Designing an antibody against an Asgard DUF5678 protein

The site on this DUF5678 domain-containing protein from the Asgard group mixes charged and greasy side chains across helices, strands and loops. A binder must cover the hydrocarbon while compensating every charge it takes away from water. All structures and outcomes here are computed, so experiments might tell a different story.

Target: MSVLIKNVKKELYARFKAKAAMKGLKLSEAFEEAMIKWINEDSPQTEEDKERALNNATLRRIRAELIKEHENEWVVISSGKLIGIYTDRERAIKAIRENNLEGKCNIVTPVKPLRRKVSIRYRRKE

Starting antibody Fv: VH: EVQLVESGGGLVQPGKSLKLSCEASGFTFGGYFMHWVRQAPGRGLESVAYILNIPNLKKYADAVKGRFTVSRDNAKNLLFLQMNILKSEDTAMYYCARDEPREDYWGQGTMVTVSS VL: DIQMTQSPSSLPASLGDRVTINCQASQDIEYDVNWYQQKPGKAPKLLIYYASFLADGVPSRFSGSGSGRDSSFTISSLESEDIGSYYCQQDEGLLITFGPGTKLEIK

Modelled complex:
Amino acid sequence: MSVLIKNVKKELYARFKAKAAMKGLKLSEAFEEAMIKWINEDSPQTEEDKERALNNATLRRIRAELIKEHENEWVVISSGKLIGIYTDRERAIKAIRENNLEGKCNIVTPVKPLRRKVSIRYRRKE
Amino acid sequence: EVQLVESGGGLVQPGKSLKLSCEASGFTFGGYFMHWVRQAPGRGLESVAYILNIPNLKKYADAVKGRFTVSRDNAKNLLFLQMNILKSEDTAMYYCARDEPREDYWGQGTMVTVSS
Amino acid sequence: DIQMTQSPSSLPASLGDRVTINCQASQDIEYDVNWYQQKPGKAPKLLIYYASFLADGVPSRFSGSGSGRDSSFTISSLESEDIGSYYCQQDEGLLITFGPGTKLEIK
Repeated sequence: MSVLIKNVKKELYARFKAKAAMKGLKLSEAFEEAMIKWINEDSPQTEEDKERALNNATLRRIRAELIKEHENEWVVISSGKLIGIYTDRERAIKAIRENNLEGKCNIVTPVKPLRRKVSIRYRRKE
Repeated sequence: EVQLVESGGGLVQPGKSLKLSCEASGFTFGGYFMHWVRQAPGRGLESVAYILNIPNLKKYADAVKGRFTVSRDNAKNLLFLQMNILKSEDTAMYYCARDEPREDYWGQGTMVTVSS
Repeated sequence: DIQMTQSPSSLPASLGDRVTINCQASQDIEYDVNWYQQKPGKAPKLLIYYASFLADGVPSRFSGSGSGRDSSFTISSLESEDIGSYYCQQDEGLLITFGPGTKLEIK
């Protein structure tokens, strides 16, 4: 596919071309690499960020089913996996210790509708 | 090492029943959610059933609802698929798979052929 | 039910080519897309999860990108062992669904 892009700063484009040559890339390949990085900019970058994203994805995936019979119970998620569902917060926190999850990125939260903005992250020091 | 081994496949007539098993080893089976996925010859992958480690939460594809039942025996590390009222369109390789966000493990499959 | 479509359905390519496969979901699935390789007679193998994360032991020539409804999978330089079928798969819902597959053939 061919595209025309106007009004690109000459100095910026020259630096881009020079870097493509240093990496042994065709210009089209360098543009593709740059576009992929831009598209993924909001993707998690650190291992902890990846863990957090996977945990949130799992919660979102199971939330609707859990609400049917487990609303206001407490869910524990670690490494993208549902660890368990517990009747109260104290039991959920106890499960962190019993599953050797201290120091890991965990979700410990009550099951409620539309939970996307806030999660409780349990760590070794509470 | 993680292993999943399916068994119980075979040639069966339409309307009959068959029970598939999947034996798990190399991991704590009860801590994982499990899938059954099938693939008809020359066709793509199709999800059949999903079971959470909470025993009363199961999901089925529309094509198999009311005919297939997924279950598990965590003490024996076994996953089951009871297939009733089999139809020719159920002919496929059946895989069991462990639900793992970073690494999926699949068995090698067991072939089910439903033919007159 | 979340339907997945995939293009192209068949992809002949030469060794060393850059190969891209596209996948589209029937609704917004954010980053909840995975990519599988299946060689003839074998179980599927996970290559990419959460749209762009490389699974353990998968060569860096494989990559994924995308969000929302659209995602893509790329092999930066095709090798002979890459022959097989490739599937996108959504796991936004409990019951996963797969794209129809792309058969990659070496010319």

Residues are numbered sequentially along each chain, and the antibody's are marked heavy or light. Each variant is made from, and compared with, the best design so far, called the working design.

1. Light I96 only grazes target R61. What does light I96W do to the strength of the complex? Prediction: nothing notable. Tryptophan finds no steady contact. Heavy F33 gains packing on target I62, but light G93 and L94 lose backbone hydrogen bonds to target R61, so the effects may cancel. The edit is dropped.

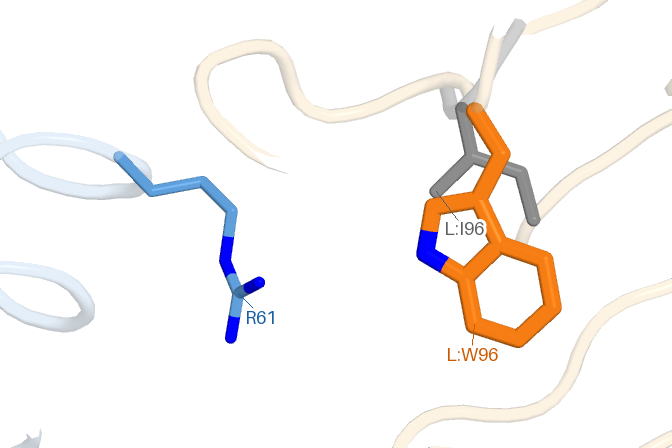
Light I96W beside target R61, with the old side chain gray, the new one orange and target residues blue. Each close-up shows one of several predicted models, with close polar atoms joined by dashes; the text goes by what most predictions agree on, which may be fewer bonds.

2. Heavy L57 packs on target E65. Suppose heavy L57I were present: would the antibody become a poorer binder? Prediction: no, a better one. Isoleucine keeps that contact, while heavy F33 reaches target I62 and heavy Y50 hydrogen-bonds to target R61. Branching closer to the backbone may settle these neighbors into place. The edit is kept.

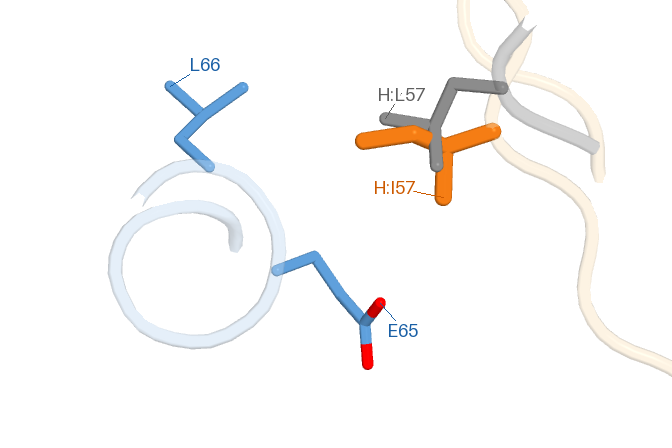
Heavy L57I with target E65 and L66.

3. Heavy I54 brushes target L82 and I85; heavy R102 forms salt bridges with target E47 and E51 and lies against L54. Does heavy I54K/R102K improve binding, or is it a liability? Prediction: a liability. Heavy K102 loses target E47, and heavy K54 only skims target L82. Lysine may span two carboxylates less well than arginine, or suit the greasy strands poorly. Both edits are discarded.

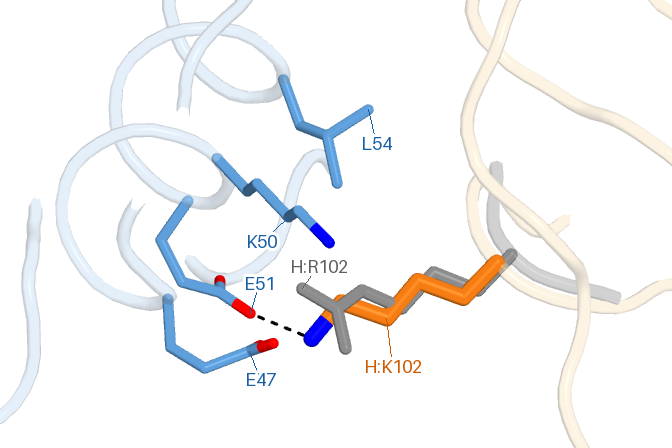
Heavy R102K with target E47, K50, E51 and L54.

4. Light Y31 has glancing contact with target D42 and S43. Which way does binding move with light Y31R? Prediction: neither way. Arginine rests on target S43, and light R18 gains a salt bridge to target E33, but these peripheral contacts apparently add little. The working design stands.

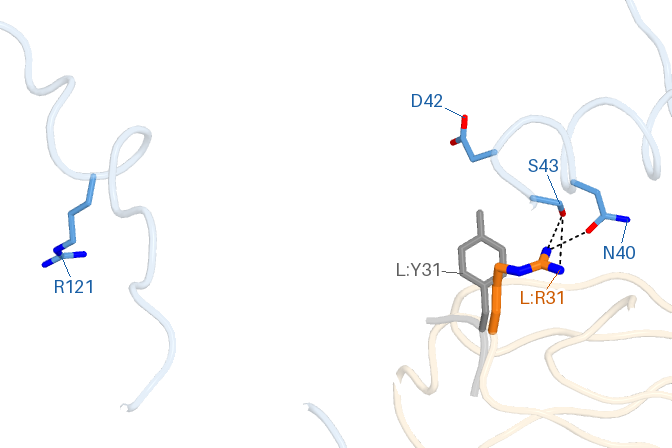
Light Y31R with target N40, D42, S43 and R121.

5. Light D91 hydrogen-bonds to target R61 through its backbone. Would light D91T bind more weakly than the working design, or more strongly? Prediction: more strongly, most likely. Threonine hardly touches target R61, so contacts do not explain the gain. Perhaps it helps to remove a carboxylate that formed no salt bridge with the target. The edit carries forward.

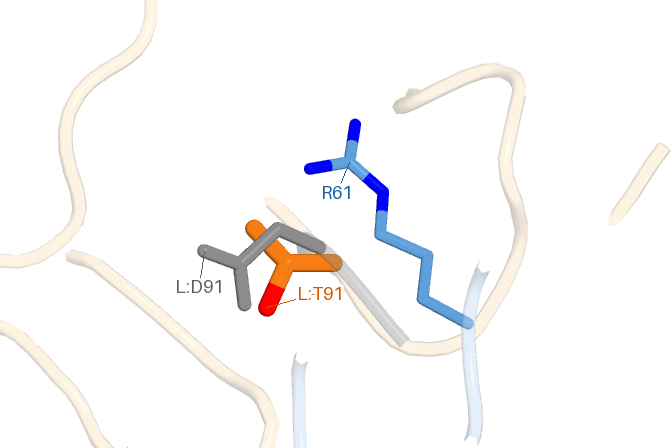
Light D91T with target R61.

6. Heavy F33 packs on target T58, I62 and L82, and heavy P55 on target L66, H70 and I85. How does heavy F33N/P55G affect the complex? Prediction: it weakens it greatly, and no reliable binding arrangement emerges. Losing both rings probably strips hydrophobic cover and loosens a loop, though their shares cannot be separated. Neither edit stays.

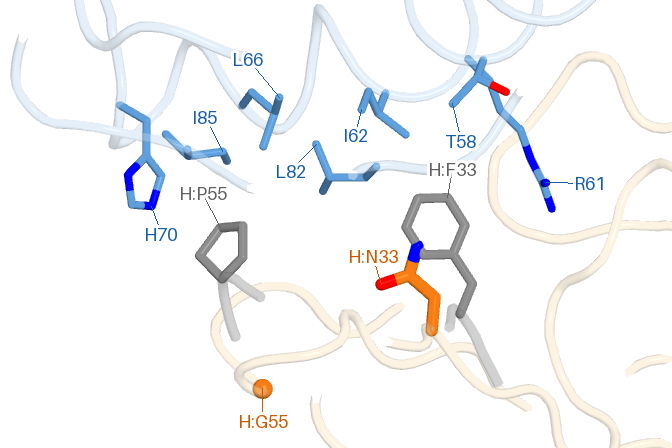
Heavy F33N/P55G laid onto the earlier design's pose, with target T58, R61, I62, L66, H70, L82 and I85.

7. Light E30 forms a salt bridge with target R60, and the light L94 backbone bonds to target R61. With light E30Y/L94I, would the antibody be a poorer binder? Prediction: no, a better one. Tyrosine lies against target R60, which now pairs with light E92. Isoleucine keeps the backbone bond and packs on target R61 and E65. The pair seems to add packing while preserving charge pairing, and both edits are adopted.

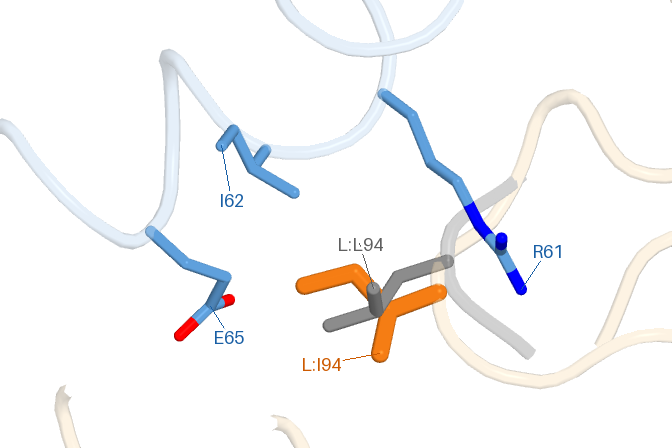
Light L94I with target R61, I62 and E65.

8. Heavy E103 has no lasting target contact. Does heavy E103D help binding or hurt it? Prediction: neither. The shorter aspartate keeps the charge and likewise engages nothing, which probably explains the indifference. Glutamate remains.

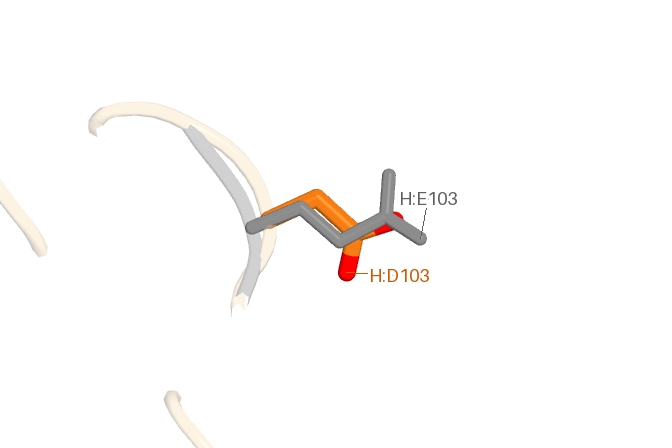
Heavy E103D, with the old binder laid onto the new pose and no target residue near enough to draw.

9. Heavy F33 covers target I62 and L82, and heavy Y50 packs on and hydrogen-bonds to target R61. Heavy D99 and light E92 form salt bridges with target R61 and R60, respectively. In which direction does binding move for heavy F33L/Y50K/D99E with light E92I? Prediction: sharply downward. Both bridges vanish, heavy K50 loses hold of the target, and heavy L33 retains only target L82. New strand contacts from heavy L52 and I54 apparently cannot compensate. No single edit can be blamed, and all are dropped.

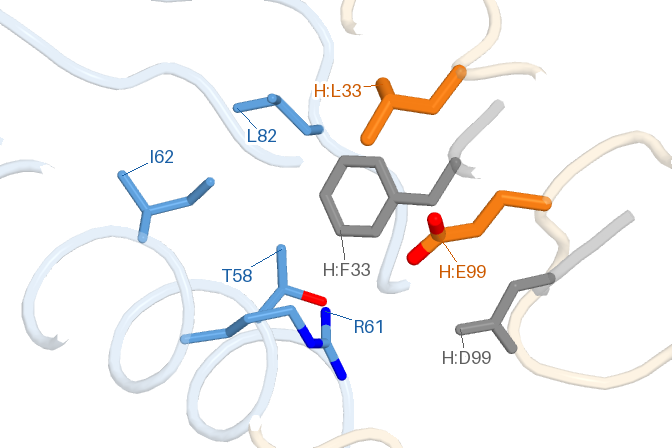
Heavy F33L/D99E with target T58, R61, I62 and L82.

10. Light Y31 grazes target D42, while light E92 pairs with target R60. Would light Y31R/E92L bind more weakly or more strongly? Prediction: probably about equally. Arginine packs on target D42, and leucine on target R60. That salt bridge thus looks replaceable, perhaps because arginine also offers a hydrocarbon stem. The working design is unchanged.

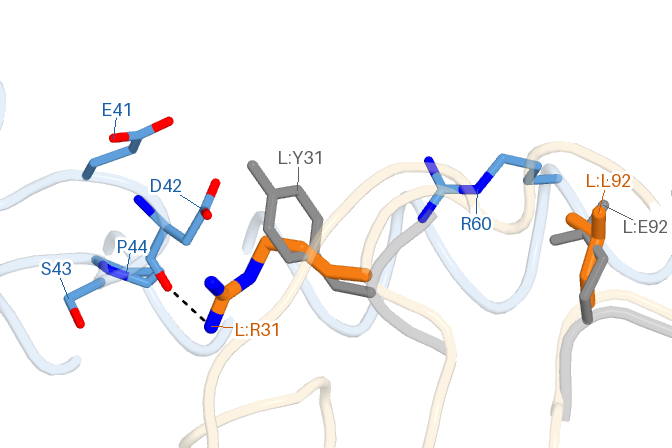
Light Y31R/E92L with target E41, D42, S43, P44 and R60.

11. Heavy N53 hydrogen-bonds to the backbone of target L82. What does heavy N53Y do to the complex? Prediction: it weakens it. Tyrosine makes no stable contact, and heavy F33, L52 and K59 lose packing on target L82, I62 and E65, respectively. The small amide probably anchors its loop in a way the bulky ring cannot. Asparagine stays.

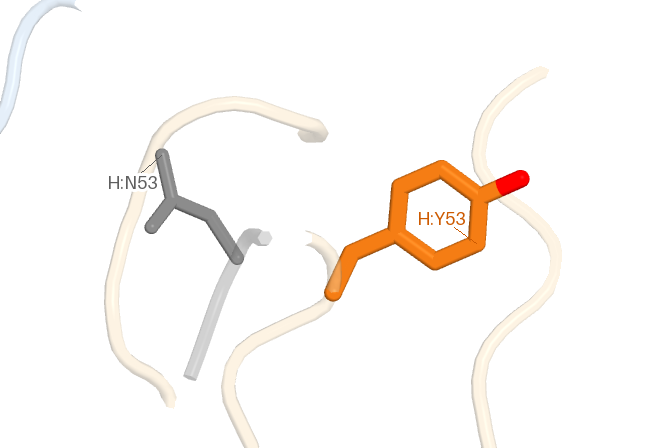
Heavy N53Y, with the old binder laid onto the new pose and no target residue within drawing range.

12. Heavy N56 and D104 lack steady target contacts, light F53 packs on target P44 and K50, and light I96 brushes target R61. Suppose heavy N56G/D104P and light F53Y/I96P were present: would binding be poorer? Prediction: no, better. The pose shifts, light Y53 lies on target K50 and A53, and light Y50 leaves target L54. The other edited residues gain no contacts. Glycine and proline may favor useful loop shapes, but no edit is tested alone. All four are kept.

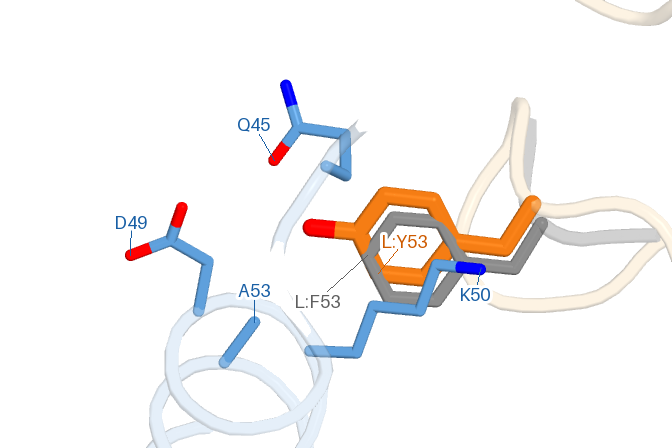
Light F53Y with target Q45, D49, K50 and A53, the old binder laid onto the new pose.

13. Heavy G31 skims target L82. Heavy Y50 and the backbones of light G93 and I94 bond to target R61, and light I94 also packs on target R61, I62 and E65. Is heavy G31Q/Y50K with light G93S/I94T an improvement or a liability? Prediction: a severe liability. Heavy Q31 bonds to target N99 and light T94 to the target R61 backbone, but the edited residues' other holds on R61 fade, along with the heavy D99 salt bridge. Lysine may repel this arginine, although heavy Y50K never appears alone. The set is discarded.

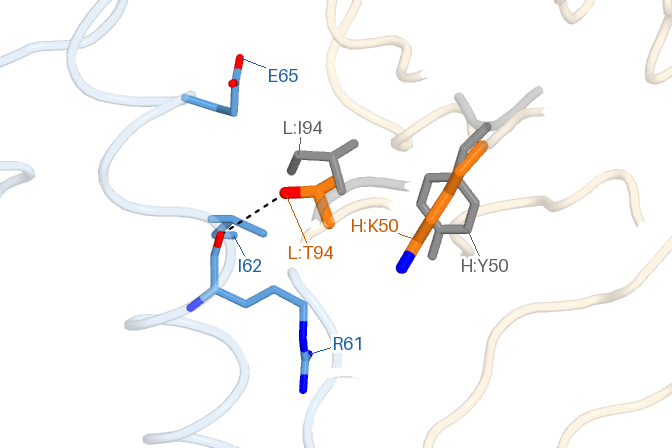
Light I94T and heavy Y50K with target R61, I62 and E65.

14. Light Y31 now has no consistent target contact. Which way does light Y31R move binding in this setting? Prediction: no change in either direction. Arginine engages nothing either, suggesting a tolerant position at the rim. Tyrosine is retained.

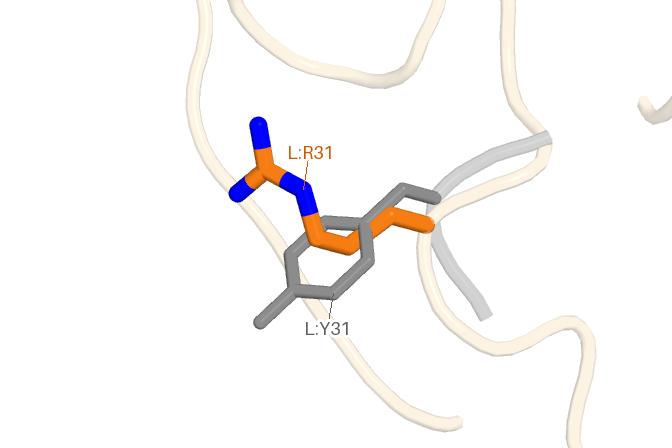
Light Y31R, with no target residue close enough to show.

15. Heavy G31 grazes target L82, heavy E100 packs on target K81, light D32 pairs with target R60, and light Y49 covers target L54. Would heavy G31N/E100D with light D32G/Y49R bind more weakly or more strongly? Prediction: more weakly, most likely. Light G32 loses the salt bridge, and the other three make only faint contacts. Lost charge pairing and aromatic cover are plausible causes, despite fresh packing by heavy F33 and light Y31. None is kept.

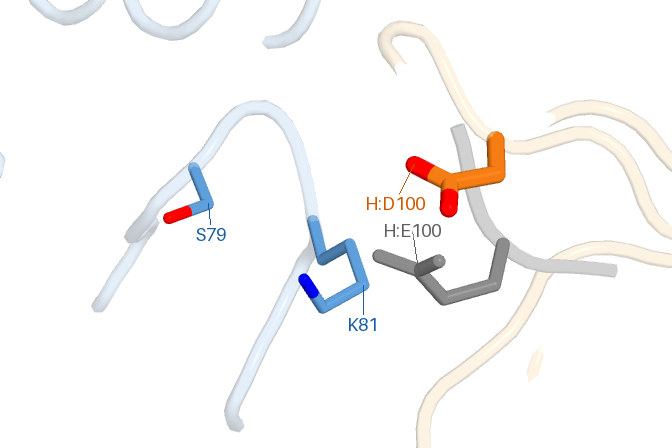
Heavy E100D with target S79 and K81.

16. Heavy G31 again sits lightly against target L82, and heavy E100 against target K81. What does heavy G31K/E100D do to the strength of the complex? Prediction: nothing notable. Lysine hydrogen-bonds to target N99 and aspartate forms a salt bridge with target K81, perhaps only repaying the cost of shedding water. The working design stands.

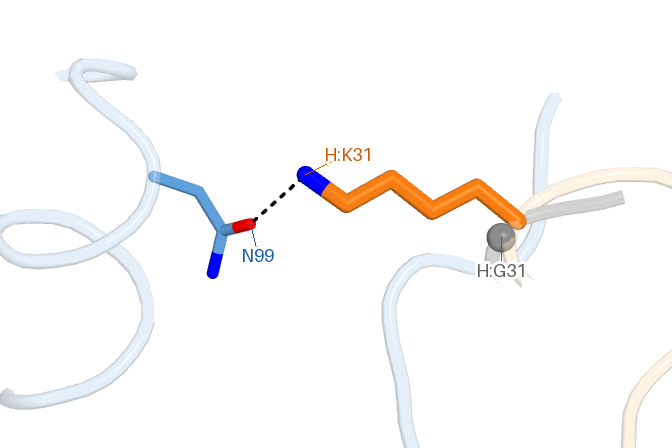
Heavy G31K with target N99.

The best design overall is variant 12, predicted to bind far better than the start, with a confidently modelled interface. It carries heavy N56G/L57I/D104P and light E30Y/F53Y/D91T/L94I/I96P.

Final design: VH: EVQLVESGGGLVQPGKSLKLSCEASGFTFGGYFMHWVRQAPGRGLESVAYILNIPGIKKYADAVKGRFTVSRDNAKNLLFLQMNILKSEDTAMYYCARDEPREPYWGQGTMVTVSS VL: DIQMTQSPSSLPASLGDRVTINCQASQDIYYDVNWYQQKPGKAPKLLIYYASYLADGVPSRFSGSGSGRDSSFTISSLESEDIGSYYCQQTEGILPTFGPGTKLEIK

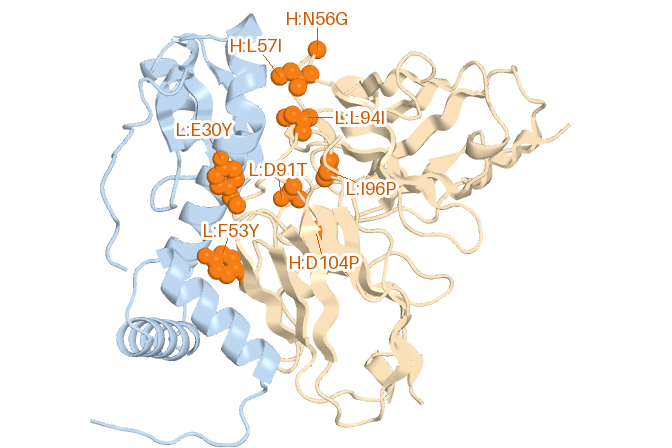
The final complex, with the target pale blue, the binder pale orange and side chains that differ from the start as orange spheres.

The predictions favor surrounding target R61 with a tyrosine at heavy 50, an aspartate at heavy 99 and backbone hydrogen bonds from light 91, 93 and 94, with threonine preferred over aspartate at light 91. Target R60 suits an acid at light 32 and a ring at light 30, while light 92 tolerates glutamate or leucine.

They also favor hydrophobic cover, with heavy F33, L52 and I54 over target I62, L82 and I85, isoleucines at heavy 57 and light 94 against target E65, and light Y49 on target L54. Heavy N53 supplies a small amide for the target L82 backbone, and heavy R102 spans target E47 and E51.

The main thing to avoid is bulk at heavy 53. Lysine at heavy 50, 54 or 102 and smaller residues at heavy 33 are also suspect, though only from combined edits. Extra polar contacts at the rim bring little predicted benefit.